How can a small helical protein grip a surface where greasy side chains lie among exposed backbone groups and scattered charges? It has to cover the nonpolar parts while leaving each polar group a partner, either water or an atom of its own. That is the problem posed by this site on a SET domain-containing protein from Actinomycetota. Every structure and binding verdict here comes from computation, not from experiment.

Target sequence: MIVSSRISPKARKGGPSSIEGRGLVAVAPIARDEVVAIKGGHIVSTAELGALPEPLRQSEVQIADGFHLAAVAEEEYEPVMLFLNHSCEPNVGFAGNIVLVAMRDVEPGEELATDYALFDDYDGAMECRCGTPSCRGVVDGRDWRRPELQRRYGPYFSWYLLRRFWSRPGGRTAE

Starting minibinder, 81 residues: NEEDLTFDEQVSRIVRAYARQMIGRLSRRRGLSRESRRALAAVLRAVDRGEGLTAYDVELLVEALLAPDHDEVRRVLARAR

Co-folded model of the target and the binder:
């Protein structure tokens, strides 16, 4: 079964980026909450992920503790995450674990960028190059834990992170 | 084929494939009650019919995968459609 990732026809990967390298760029108006991309692939454990050829691991996303969604063959590989740059003022977030949505209305020509805090949980950090007024300077793999980001981004965290701190109506509490 | 699908149809297809994979992993979990197995089968039938599963509906299957015991699995799955 081949289940490749898909990018909205309203966006194009590989265009010029004002952040770093090449990015994902809107080529038509995109409304708030409209889907801009969806991750495909197969559910693999962390051990199975580590056994995949390195190029296939370049666009994986975590969906739960110990589980990931990744392309398992070259013919299934469609690099979405490689073109999604980090911004401390993002316009792309998550609905569930695998659907990427616009966090506000986006005009043609705008770069589509996410805050990596919305989906990353790892031990590590990198220099931030987003250049925005809100820039944190460093993108940390534990940034999802910051209460100010949790409040600012609300429900746009990937579900596997959101469930850890988000209380839903009816009394259920994640983690 | 897939070239004939609209973007919305591609999204729906991918969500269903994701759900099927999760159901497959849950079905292989040891110690599931008959009730939990019936609930998984019902969810799978809904997926196969293309019934309106949101991304969040499918993520309840992730909660079931992580649940500590089969009573919790049953409760989570009762909320899935």
């Amino acid at each position: 079964m081949i289940v490749s990732s898909r990018i909205s026809p309203k966006a194009r990967k590989g265009g010029p980026s004002s952040i770093e390298g090449r990015g994902l760029v809107a080529v038509a108006p995109i409304a708030r909450d409209e889907v801009v991309a969806i991750k495909g692939g197969h559910i693999v454990s962390t051990a199975e992920l580590g056994a995949l050829p390195e190029p296939l691991r370049q666009s994986e996303v975590q969906i739960a503790d110990g589980f990931h969604l990744a392309a398992v063959a070259e013919e299934e590989y469609e690099p979405v995450m490689l073109f999604l740059n980090h911004s401390c003022e993002p316009n792309v977030g998550f609905a569930g674990n695998i659907v990427l949505v616009a966090m506000r209305d986006v005009e043609p020509g705008e770069e589509l960028a996410t805050d990596y805090a919305l989906f990353d949980d790892y031990d590590g950090a990198m220099e931030c190059r987003c250049g925005t007024p809100s820039c944190r300077g460093v993108v940390d793999g534990r940034d999802w834990r910051r209460p100010e980001l949790q409040r600012r981004y609300g429900p746009y965290f990937s579900w596997y992170l959101l469930r850890r701190f988000w209380s839903r109506p009816g009394g259920r509490t994640a983690e | 084929n897939e070239e004939d699908l609209t973007f919305d149809e591609q999204v729906s297809r991918i969500v269903r494939a994701y759900a099927r994979q999760m159901i497959g992993r849950l079905s292989r979990r040891r110690g599931l009650s008959r009730e939990s197995r019936r609930a998984l089968a019902a969810v799978l039938r809904a997926v196969d019919r293309g019934e309106g599963l949101t991304a969040y509906d499918v993520e309840l299957l992730v909660e079931a995968l992580l649940a500590p015991d089969h009573d919790e699995v049953r409760r989570v799955l009762a909320r899935a459609r």

Each step makes a mutation in the reference, the best binder so far, and is judged against it. The starting design is the first reference.

Problem 1. Binder L65, in helix 3, rests against target F67. What does L65W do?

Solution. The modelled interaction stays about the same, so L65 remains. The tryptophan reaches target I43 as well as F67, and binder A55 meets target V99, but binder R25 loses its hold on target E48 and F67. Gains and losses may cancel.

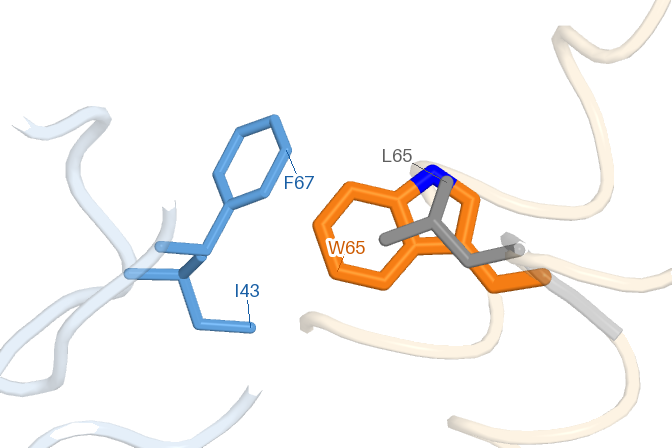
L65W near target I43 and F67, with the old side chain gray, the new one orange and target residues blue. Only one of the repeated predictions is pictured each time, with dashes for its possible hydrogen bonds; the text follows the consensus of the predictions, so the two can differ.

Problem 2. Binder R79, in helix 4, has no lasting contact with the target. What follows from R79Y?

Solution. No real change is predicted, and the reference stands. The tyrosine finds no steady partner either, which probably explains why trading a charge for a ring matters so little.

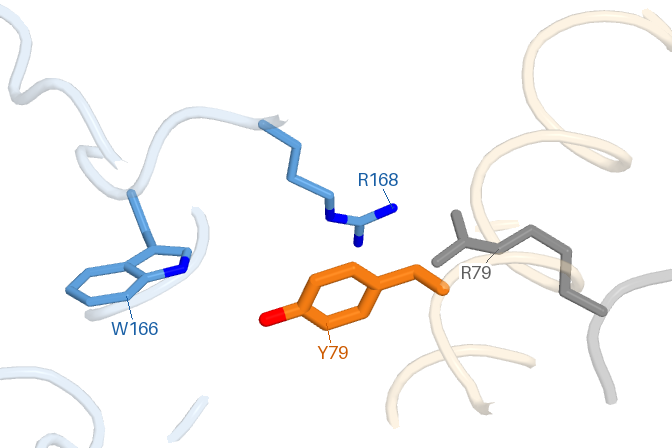
R79Y, with the old binder laid onto the new pose, and target W166 and R168.

Problem 3. Binder I14, in helix 1, nestles among target V3, R6 and I38. How does I14V fare?

Solution. It is expected to neither help nor hurt, and is set aside. Valine, a carbon shorter, keeps target V3 and I38 but lets go of R6, suggesting that this particular contact is dispensable.

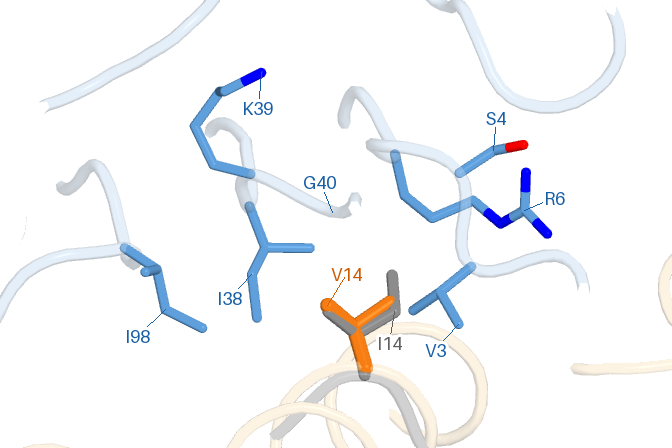
I14V amid target residues including V3, R6 and I38.

Problem 4. Binder R25, in helix 1, lies against target I43 and F67, hydrogen-bonds to the I43 backbone and forms a salt bridge with target E48. What happens with R25M?

Solution. Predicted binding holds level, and R25 stays. Methionine gives up the polar links but still covers target I43 and F67. Exposed salt bridges compete with water, so this one may be worth little.

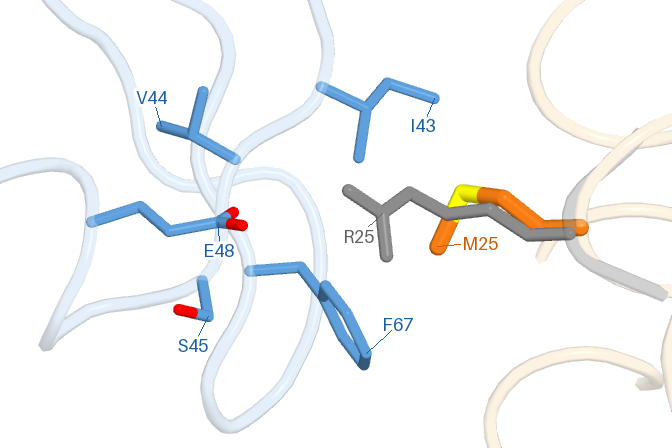
R25M with target I43, E48 and F67.

Problem 5. Binder V15, in helix 1, only grazes target I38. Does V15Q matter?

Solution. The modelled interaction is much as before, so the mutation is not kept. Glutamine brushes target I38, I98 and V99, apparently too lightly for its polar amide to be rewarded or penalized.

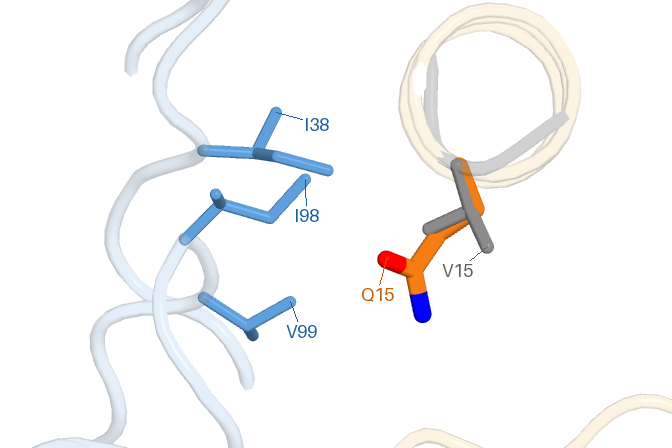
V15Q beside target I38, I98 and V99.

Problem 6. Binder E63, in helix 3, leans on target W159. What is the effect of E63P?

Solution. The prediction is a tie, which leaves the reference in place. Proline leaves target W159 and just skims R163, while binder Y18 loses its hydrogen bond to target N97. Proline also tends to disturb helices, and the contacts do not explain why no cost appears.

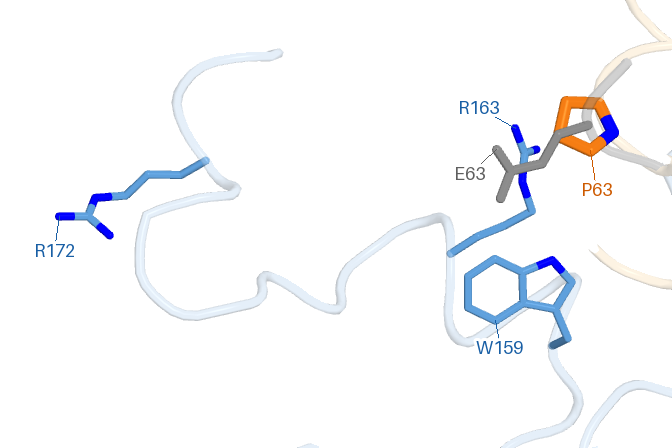
E63P with target W159, R163 and R172.

Problem 7. Binder R25 still engages target I43, E48 and F67. How does R25H compare?

Solution. It is expected to make little difference and is not adopted. Histidine retains only the contact with target I43. Taken with methionine, this suggests that the position does not depend on arginine's salt bridge or backbone hydrogen bond.

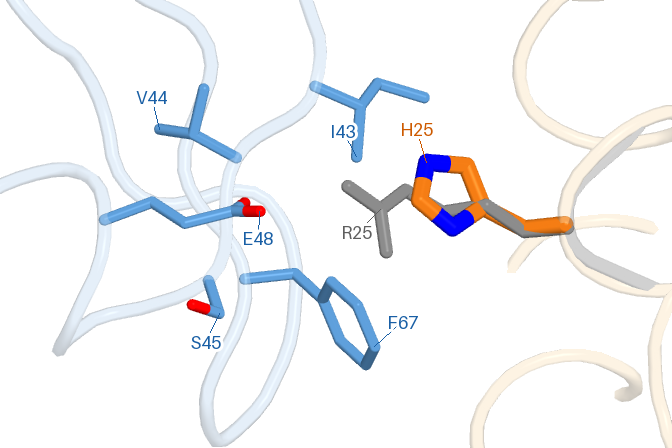
R25H near target I43, E48 and F67.

Problem 8. Binder I14 offers a nonpolar surface to target V3, R6 and I38. What comes of I14R?

Solution. Computed binding is about equal, so I14 remains. Arginine touches target R6 and I38 and hydrogen-bonds to the backbone of target S4. That bond may offset the like charge of R6 nearby, the lost V3 contact and the parting of binder E59 from target G96.

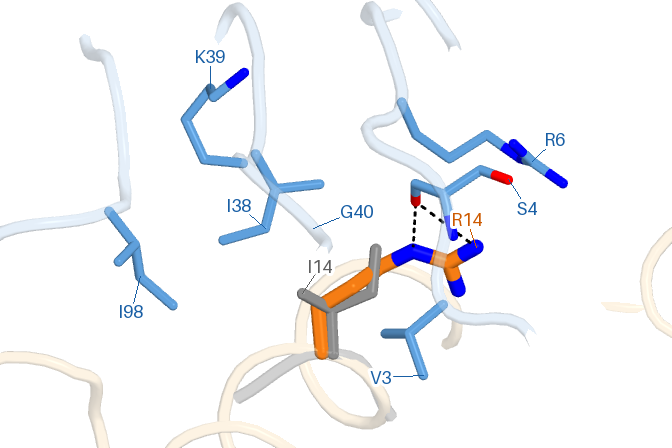
I14R among target residues including V3, S4, R6 and I38.

Problem 9. Binder V11, in helix 1, sits against target I38. What does V11M bring?

Solution. The modelled interaction hardly moves, and the reference is unchanged. The longer methionine spans target V35 and I38. Pinning down a flexible side chain may cost about as much as the extra contact earns.

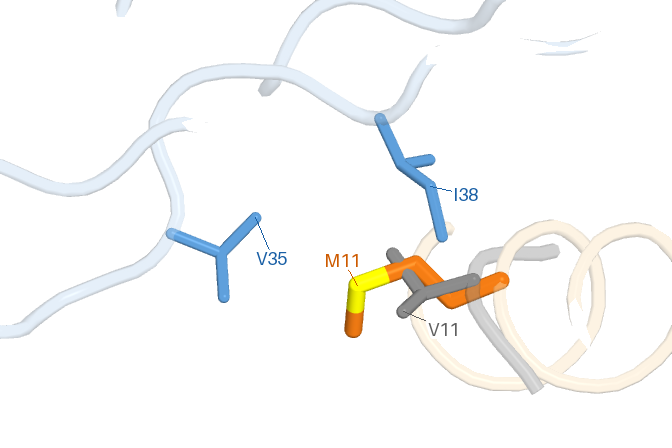
V11M beside target V35 and I38.

Problem 10. Binder Y18, in helix 1, fits against target I43, I63 and I98 and hydrogen-bonds to target N97. Which way does Y18W go?

Solution. The modelled interaction gets weaker, so Y18 stays. Tryptophan keeps those isoleucines and adds target L69, but the bond to N97 is gone. Since that bond also vanishes in step 6 without a net penalty, the bulk or shape of the larger ring may share the blame.

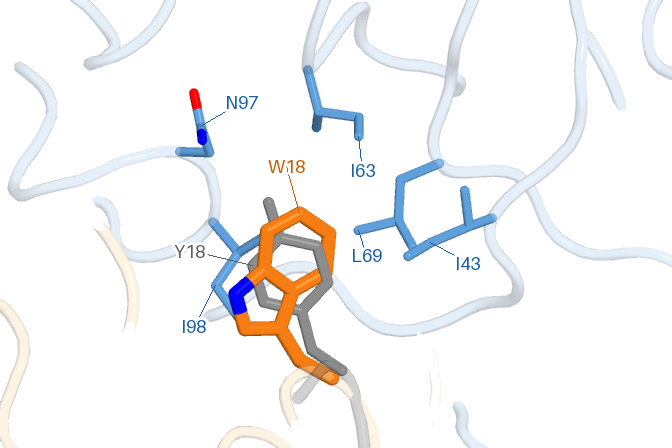
Y18W with target I43, I63, L69, N97 and I98.

Problem 11. Binder L60, in helix 3, makes no consistent contact with the target. What does L60A do?

Solution. It is expected to help, and the L60A design becomes the reference. Alanine itself merely brushes target R168. Elsewhere, binder A55 settles against target V99 and binder E63 hydrogen-bonds to target W159, while binder R25 loses its salt bridge to target E48. Removing bulk plausibly lets helix 3 seat better.

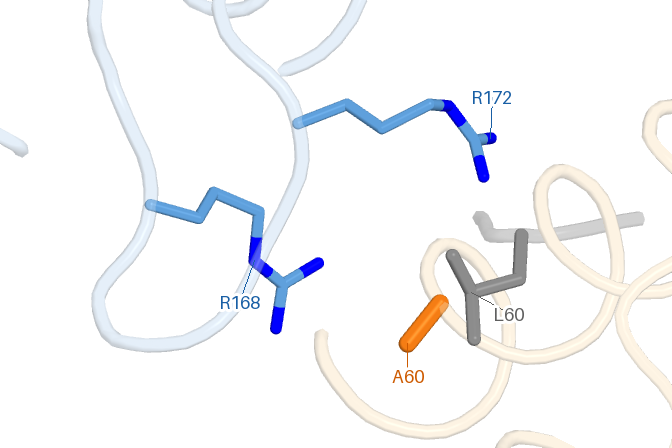
L60A with target R168 and R172.

Problem 12. In this reference, binder E59, in helix 3, hydrogen-bonds to target N97 and lies against N97 and W159. How does E59Q fare?

Solution. It is expected to hurt and is dropped. Glutamine touches target G96, N97 and W159 but lacks the hydrogen bond. Binder Y56 also loses its bond to the backbone of target P155, and binder E63 its bond to target W159, though the R25 salt bridge to the target returns. The two side chains are similar in size, so the carboxylate's charge or bonding pattern probably matters.

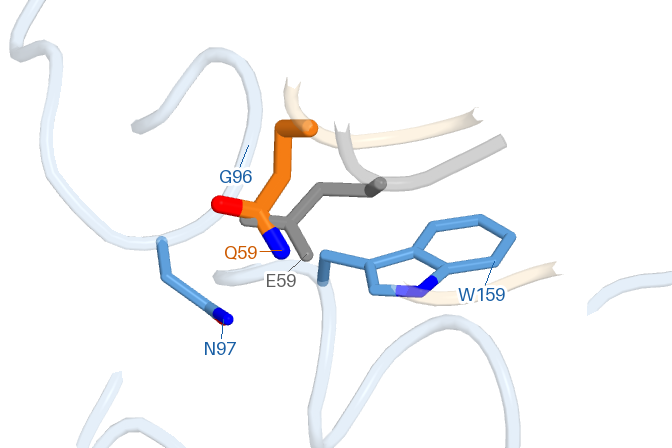
E59Q beside target G96, N97 and W159.

Problem 13. Binder T6, in the loop just before helix 1, has no regular partner on the target. What follows from T6P?

Solution. The modelled interaction gets weaker, and T6 is retained. Proline has no such partner either. Binder A55 leaves target V99, while binder R25 pairs with target E48 and binder Y56 meets target W159. Threonine often caps the start of a helix, so proline may unsettle helix 1, though the contacts do not establish this.

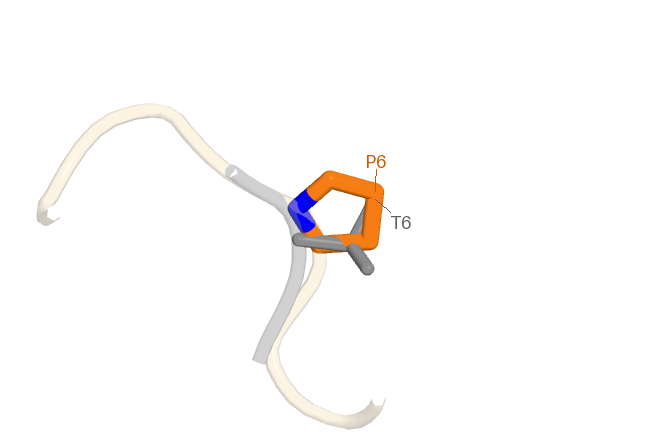
T6P, with no target residue close enough to be drawn.

Problem 14. Binder F7, in helix 1, lies across target R6, I7, S8, P9 and V35. What happens with F7V?

Solution. The modelled interaction gets far weaker, and the mutation is discarded. Valine holds none of those contacts, and the hydrogen bonds from binder Y56 and E63 to target P155 and W159 disappear too. A broad, flat ring can cover this stretch of target loop, which a short branched side chain probably cannot reach.

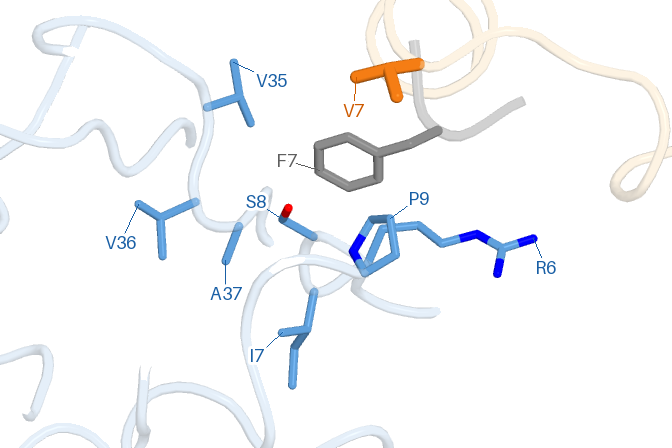
F7V with target residues including R6, I7, S8, P9 and V35.

Problem 15. Binder N1, in the loop that begins the chain, forms no persistent contact with the target. Does N1S matter?

Solution. It is expected to hurt, so N1 stays. Serine likewise has no firm contact. Binder A55 leaves target V99 and binder E63 loses its bond to target W159, while binder R25 and Y56 pick up target E48 and W159, respectively. How a terminal residue would cause these shifts is unclear.

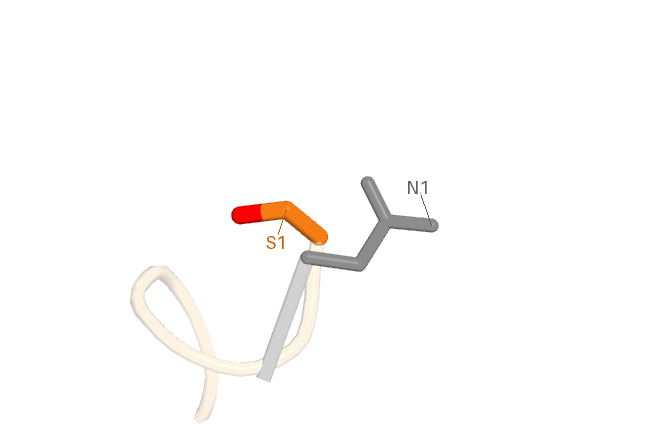
N1S, with no target residue near enough to appear.

Problem 16. Binder A67, in helix 3, makes glancing contact with target R172. What is the effect of A67Q?

Solution. The modelled interaction gets weaker, and the reference stands. Glutamine still only skims target R172. Binder Y56 loses its bond to the target P155 backbone, and binder R25 regains target E48. The longer side chain may nudge helix 3 without earning a useful contact.

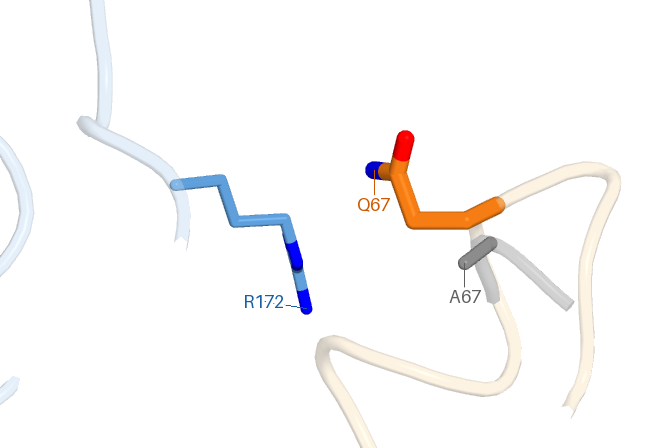
A67Q beside target R172.

Problem 17. Binder Y56, in helix 3, rests on target A95 and G96 and hydrogen-bonds to the backbone of target P155. Which way does Y56L go?

Solution. The modelled interaction gets stronger, and Y56L joins L60A in the reference. Leucine keeps only the contact with target A95, so the contacts alone do not account for the gain. Perhaps a smaller, helix-favoring side chain fits here more easily. The result also cautions against blaming earlier setbacks on the lost P155 bond alone.

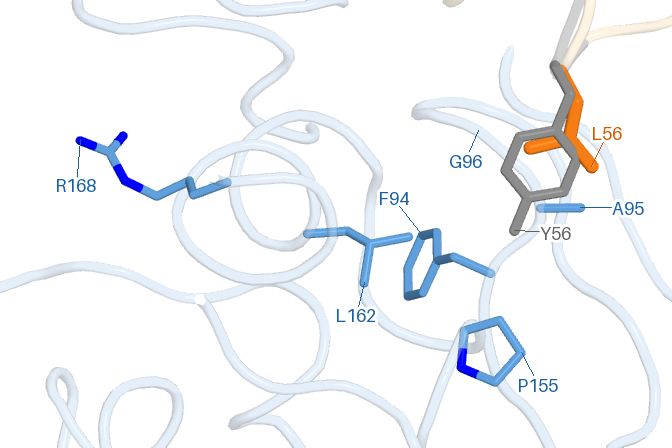
Y56L among target residues including A95, G96 and P155.

Problem 18. With L56 in place, binder E59 touches target G96, N97 and W159 and hydrogen-bonds to the side chain and backbone of N97. What does E59Q do in this setting?

Solution. It is again expected to hurt, and E59 stays. Glutamine touches target G96 and bonds to the backbones of target A95, N97 and I98, but gives up W159 and the N97 side chain. Binder A55 and L56 part from target V99 and A95, and binder E63 loses a salt bridge to target R163. The new bonds seem to come at the price of a poorer seat for helix 3.

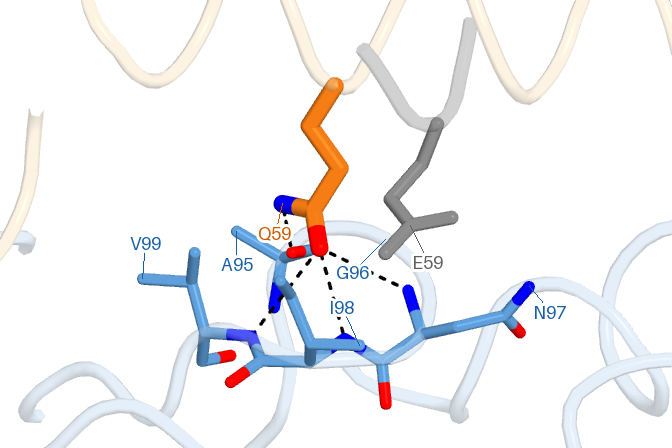
E59Q, with the old binder laid onto the new pose, and target A95, G96, N97, I98 and V99.

The best design overall is Y56L + L60A. It is predicted to bind far better than the starting design, and its interface is modelled with confidence.

Final sequence: NEEDLTFDEQVSRIVRAYARQMIGRLSRRRGLSRESRRALAAVLRAVDRGEGLTALDVEALVEALLAPDHDEVRRVLARAR

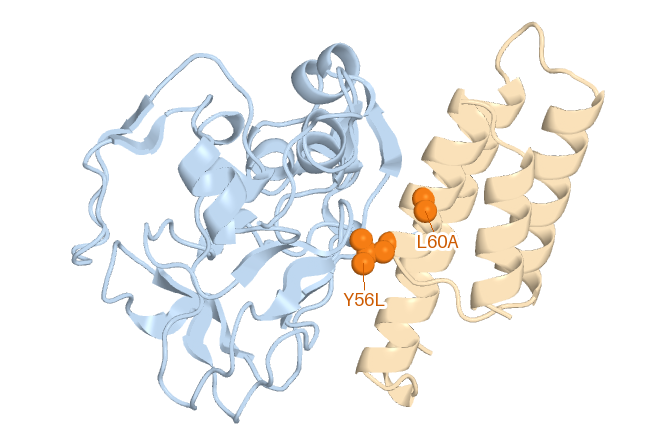
The whole final complex, with the target pale blue, the binder pale orange and the side chains changed by Y56L + L60A as orange spheres.

The predictions favor a binder that meets this target with helices 1 and 3. On helix 1, they favor phenylalanine at position 7, spread over target R6 to P9 and V35, and tyrosine at 18, combining nonpolar contact at target I63 and I98 with a hydrogen bond to N97. Binder R13 and Q21 bond to the target backbone, and binder Q10, A17 and M22 touch target R6, V3 and I43, respectively, although no step tests these positions. Binder positions 11, 14, 15 and 25 accept the alternatives tried, with no predicted gain.

On helix 3, the predictions favor leucine at 56 against target A95, glutamate at 59 facing target N97, and a small alanine at 60. Binder A55 meets target V99, and binder E63 engages target W159 and R163, though E63 is replaceable in the starting design.

The changes to avoid in the binder are shrinking F7 to valine above all, then enlarging Y18 to tryptophan and neutralizing E59 to glutamine. N1S, T6P and A67Q are also expected to hurt despite having little or no direct contact. At this site, the predictions appear to reward how well the helices sit more than how many target residues a side chain can reach.